# Nanobody edits against a Bacteroidales restriction endonuclease subunit S

Target, restriction endonuclease subunit S (possibly a single domain of it): VDSIFTANEFPKVPFKEIYVRAGEGGTPATSNPEYYDNGTIPFIKIDDLQNKYIKTNKDCITELGLQKSSAWIVPANSIIYSNGATIGAISINLFPVCTKQGILGVVPKADINVEFLYYFMTSTAFTKAVERIVTEGTMRTAYLKDINHIPCPVPCSVKQDEIAKLLSTLSEKLENEVIFQMKLQKQKEFLLSQMFI

Starting binder, a nanobody (VHH): EVQLVESGGGLVQTGDSLRLSCAASGSSSPLTYMAWFRQAPGKQRELVARVVVLGSPQYADFAKVRFTISRDTAKQTVYLQMSSLRPEDTAVYYCAVADRTAFYWGQGTQVTVSS

The site on the target comprised strand residues T40, P42, N77, S78 and V107, and loop residues D37, N38, I54 to N57, I73, P75, A76 and L94 to P96. Numbering runs sequentially along each chain and follows no antibody scheme. All structures and binding effects described here were computed, not measured. Each mutant was made from the best design up to that point, called the parent sequence, and compared with it.

## The CDR loops across the site

The first mutant changed Y to M at position 33 in CDR1, where the tyrosine lay against target F95. Predicted binding was about the same, and the parent sequence stayed. Methionine only grazed F95, but binder T32 picked up contacts with target A76 and F95, which may have compensated.

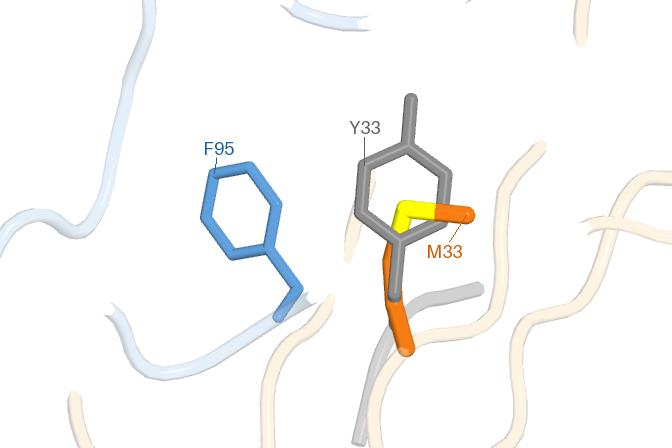
Y to M at position 33 beside target F95, with the old side chain in gray, the new one in orange and target residues in blue. Here and below, any dashes link polar atoms that lie close in one sampled model; only those that persist from model to model count as bonds in the text.

In CDR3, F103 rested on target P42 and P96. Changing F to L at position 103 brought a large predicted loss, and the edit was dropped. The mutant could not be placed on the target with confidence. Proline rings stack well against aromatic faces, and a branched leucine probably could not cover these two in the same way.

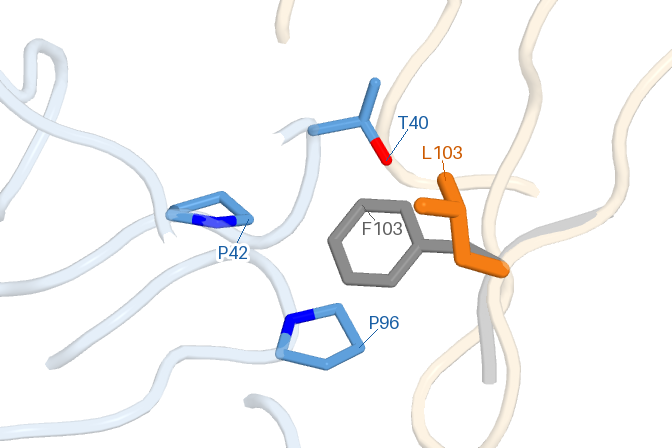
F to L at position 103, laid onto the earlier design's pose, with target T40, P42 and P96.

D to G at position 99 removed a CDR3 side chain that only brushed target P96. The modelled interaction held level, so the edit was not kept. Glycine made faint contact with target A76 and P96, while binder A98 lost its packing on P96. The aspartate apparently contributed little.

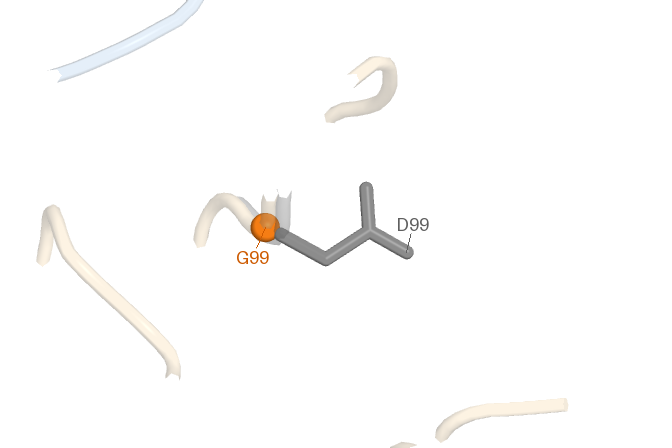
D to G at position 99, with no target residue near enough to be drawn.

Binder Q58, in CDR2, hydrogen-bonded to the backbone of target K55 and leaned on T56. With Q to E at position 58, the mutant ranked alongside the parent sequence, which was retained. Glutamate hardly reached either residue. It lacks glutamine's hydrogen-bond donor, but the lost contacts seemed to matter little.

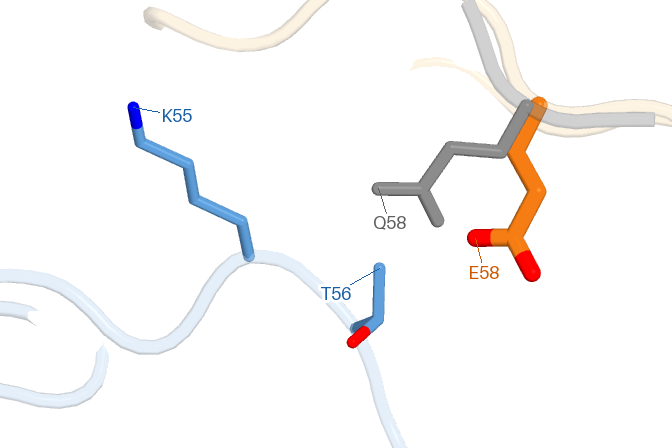
Q to E at position 58, with target K55 and T56.

Another CDR2 edit was L to G at position 54, where leucine touched target L94 and its backbone hydrogen-bonded to target K55. There was neither a predicted gain nor a loss, and leucine stayed. Glycine made no lasting contact, but binder V52 now reached L94, perhaps covering for it.

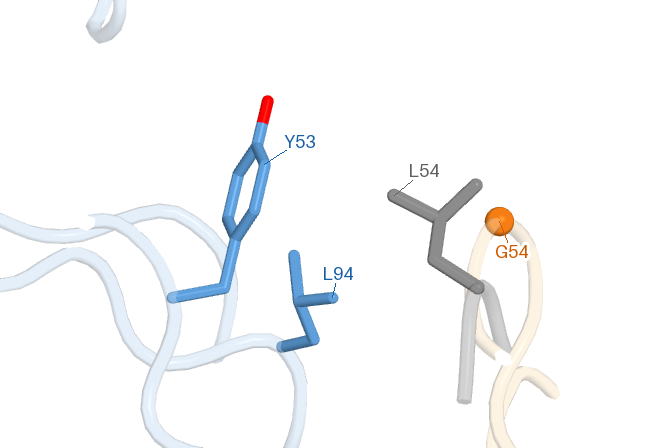
L to G at position 54, with target Y53 and L94.

D to W at position 99 put the largest side chain in place of the aspartate that skimmed target P96. This mutant was predicted to bind far worse and was discarded. No reliable pose emerged. Since glycine had been tolerated, the likely trouble was bulk, which may have crowded CDR3 out of shape.

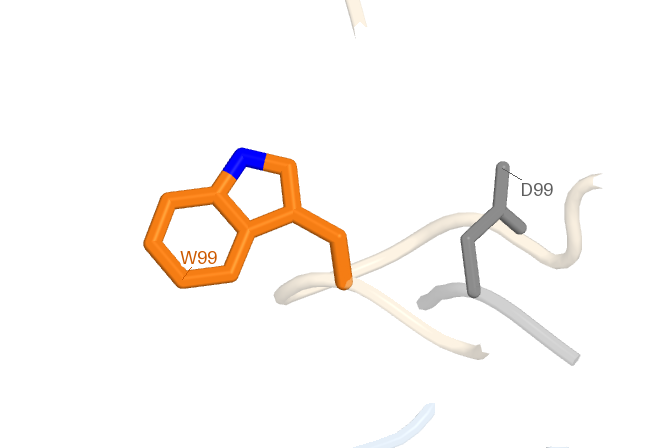
D to W at position 99, where no target residue lies close enough to be shown.

## CDR1 and CDR3 around L94 to P96 and A76

Binder T32 formed a hydrogen bond to the backbone of target L94. The edit T to V at position 32 gave a predicted gain, and this mutant became the parent sequence. Valine gave up the bond and settled against target F95. It has nearly the shape of threonine, with a methyl for the hydroxyl, so a nonpolar surface probably suited this hydrophobic patch better.

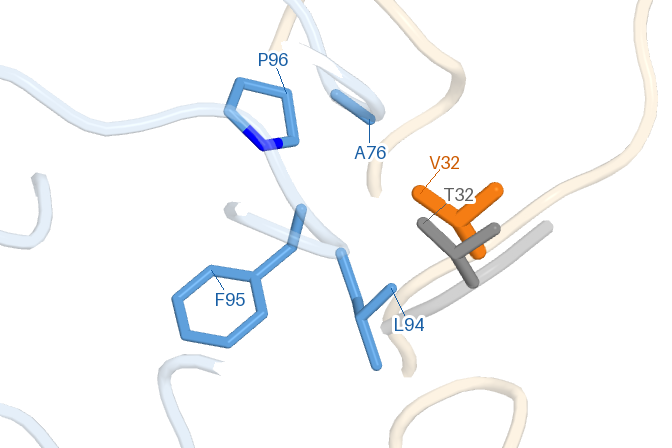
T to V at position 32, with target A76, L94, F95 and P96.

F to Y at position 103 added a hydroxyl to the ring lying on target P42 and P96. The modelled interaction got stronger, and the edit was carried forward with V32. Tyrosine kept both proline contacts and added a hydrogen bond to the backbone of P96. That bond, gained without sacrificing the aromatic face, was the likely source of the improvement.

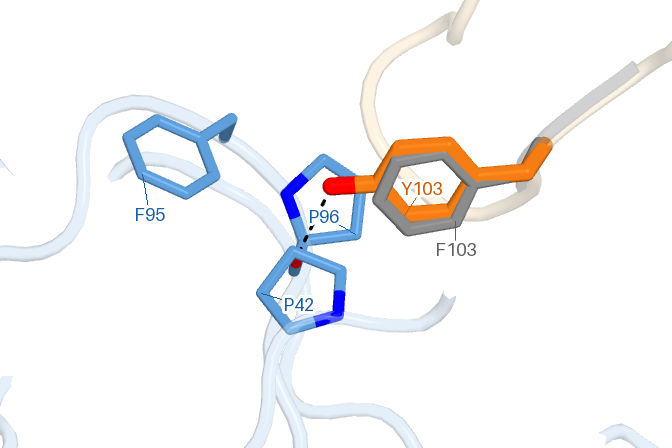
F to Y at position 103, with target P42, F95 and P96.

Binder R100 lay across target P75 and A76 and held A76 through a backbone-to-backbone hydrogen bond and a further bond to its backbone. The mutant with R to V at position 100 ranked lower and was set aside. Valine retained the backbone pairing and the packing on A76, but lost the further bond and P75. Binder T101 also came off P75. A short, nonpolar side chain presumably could not supply arginine's reach or its hydrogen-bond donors.

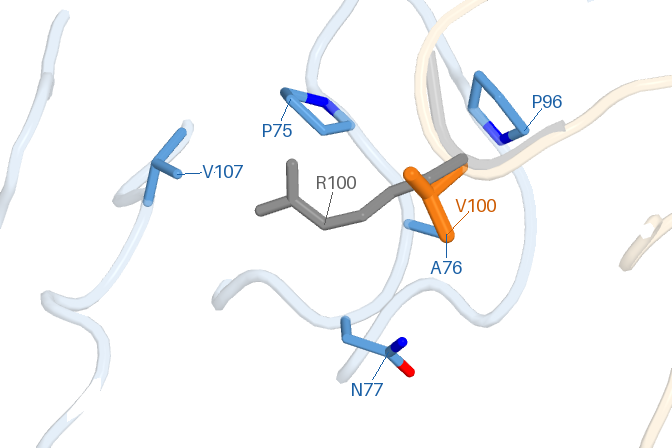
R to V at position 100, with target P75, A76, N77, P96 and V107.

## CDR2 beside L94 and F95

V to P at position 52 replaced a valine that sat against target F95. The mutant was superior by the score and became the parent sequence, now carrying V32, P52 and Y103. Proline contacted both L94 and F95. Binder Q58 traded its hydrogen bond to target K55 for packing, and framework F37 left target T40. The compact ring probably fitted the hydrophobic pair better, and it may also have stiffened CDR2.

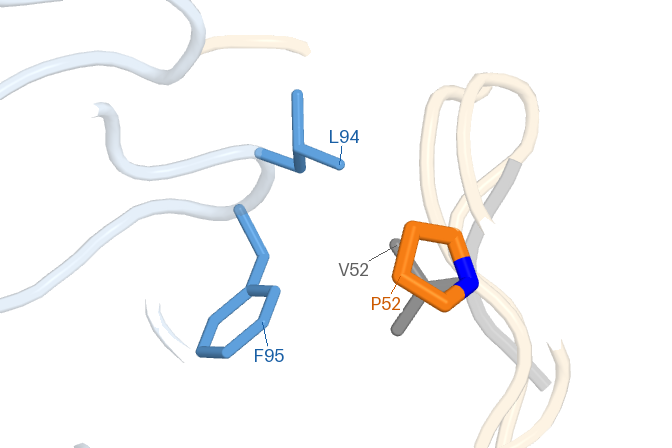
V to P at position 52, with target L94 and F95.

Binder G55 was only just in touch with target L94. G to S at position 55 left predicted binding essentially unchanged and was not adopted. Serine's contact was equally faint, although binder L54 gained packing on L94. The position seemed too peripheral for a small polar group to matter.

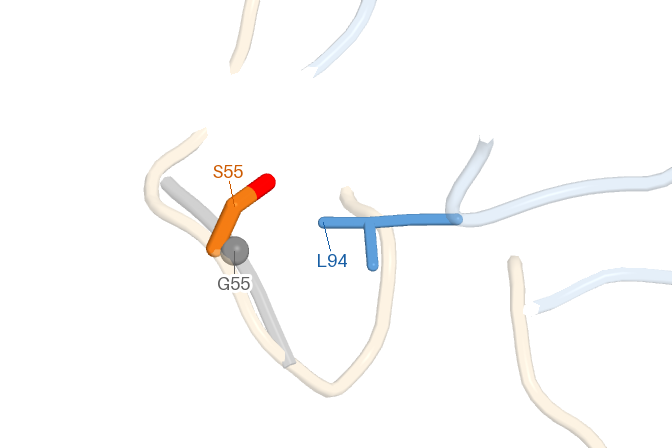
G to S at position 55, with target L94.

## The surface formed by P75, F95 and P96

In CDR3, A98 sat directly on target P96. A to T at position 98 made the modelled interaction much weaker, so alanine stayed. Threonine still touched P96, but binder P52 lost target F95. The contacts alone did not account for so large a drop, though a branched side chain in a tight spot may have shifted the binder.

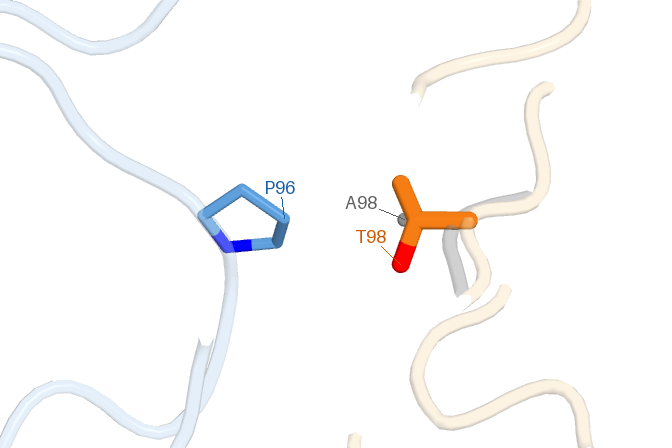
A to T at position 98, with target P96.

T to I at position 101 enlarged a side chain resting on target P75. The mutant and the parent sequence were comparable by the score, and threonine was kept. Isoleucine made the same contact, suggesting that extra hydrophobic surface found little more to cover.

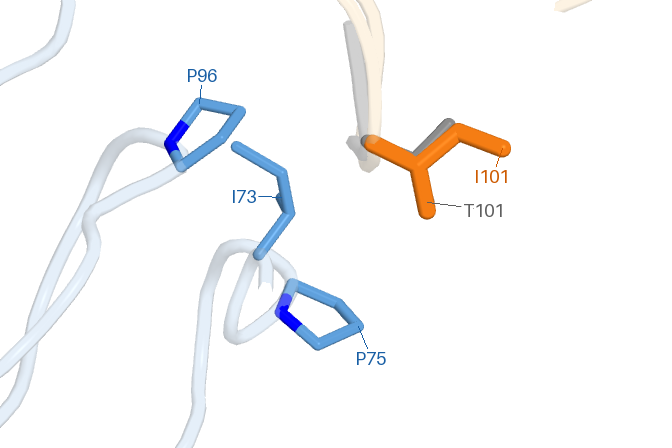
T to I at position 101, with target I73, P75 and P96.

Y to G at position 33 removed the ring that met target F95. The result was a predicted loss, and the edit was rejected. Glycine scarcely touched F95, and other contacts shifted. Binder V32 reached target A76, Y103 reached F95, and Q58 bonded to the backbone of target I54. Meanwhile binder A98 left P96, and R100 lost its packing and one hydrogen bond at A76. Methionine had been tolerated in an earlier parent sequence, so side-chain volume here may help hold the loops in place.

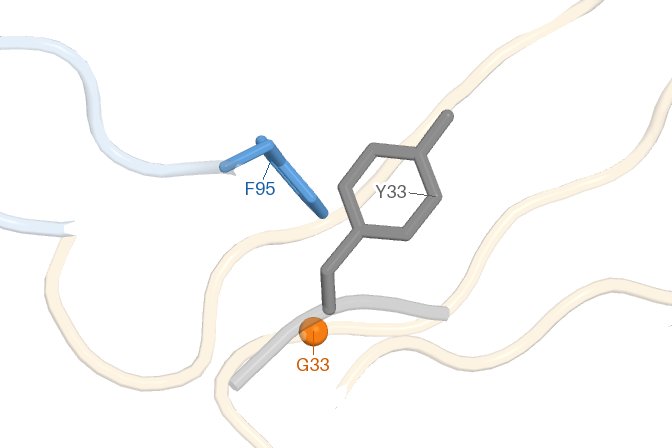
Y to G at position 33, with target F95.

R to W at position 100 replaced the arginine that covered target P75 and hydrogen-bonded to A76. The mutant ranked far lower and was not kept. Tryptophan preserved the backbone pairing and touched target A76 and N77, but, like valine, it lost P75 and the additional bond to A76. Size alone evidently did not substitute for a flexible chain with a polar tip, and the rigid ring may have fitted poorly.

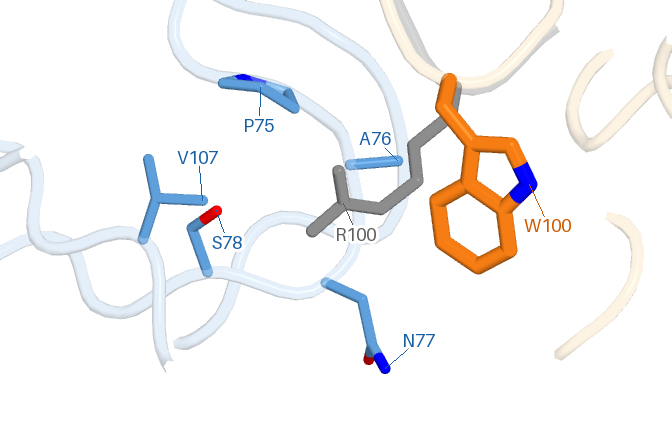
R to W at position 100, with target P75, A76, N77, S78 and V107.

Binder Y103 spanned target P42 and P96 and hydrogen-bonded to the P96 backbone. With Y to S at position 103, the mutant was predicted to bind much worse, and tyrosine stayed. Its position on the target was uncertain. Serine offered a hydroxyl without a ring, and together with the leucine result this pointed to the aromatic face as the main requirement.

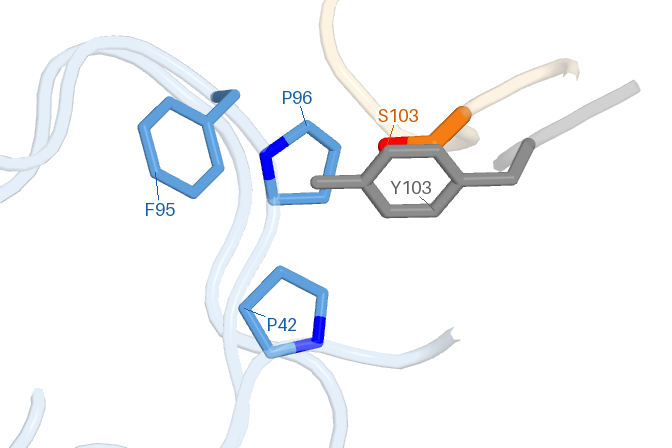
Y to S at position 103, with target P42, F95 and P96.

## The whole interface

The best design overall combined T to V at position 32, V to P at position 52 and F to Y at position 103. It ranked far higher than the start, with a confidently predicted interface.

Final sequence: EVQLVESGGGLVQTGDSLRLSCAASGSSSPLVYMAWFRQAPGKQRELVARVPVLGSPQYADFAKVRFTISRDTAKQTVYLQMSSLRPEDTAVYYCAVADRTAYYWGQGTQVTVSS

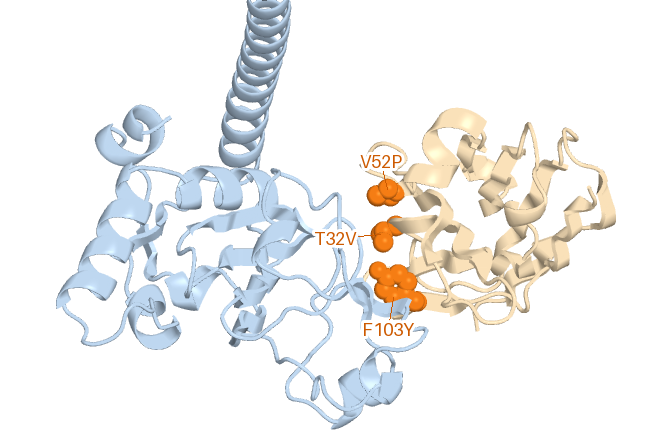
The final complex, with the target in pale blue, the binder in pale orange and side chains that differ from the start as orange spheres.

In this model, binder Q39, Q44 and R45 hydrogen-bonded to the target's D37–N38 loop, R50 bonded to target K55 and N57, and W105 lay on target T40. None of these binder positions was edited, so their importance remained untested.

The predictions favored a binder that covered the target's L94–P96 stretch and the nearby P42 and P75. Position 103 needed an aromatic ring, preferably tyrosine. Position 100 did best with arginine, reaching P75 and the A76 backbone, and position 98 with a small alanine. Compact nonpolar residues were preferred at 52 and 32, although V32 was not among the final model's clear contacts. Position 33 needed some bulk, from tyrosine or methionine. The edits at 54, 55, 58 and 101 made little difference. The predictions argued against losing the ring at 103, putting valine or tryptophan at 100, trimming 33 to glycine, and crowding CDR3 with threonine at 98 or tryptophan at 99.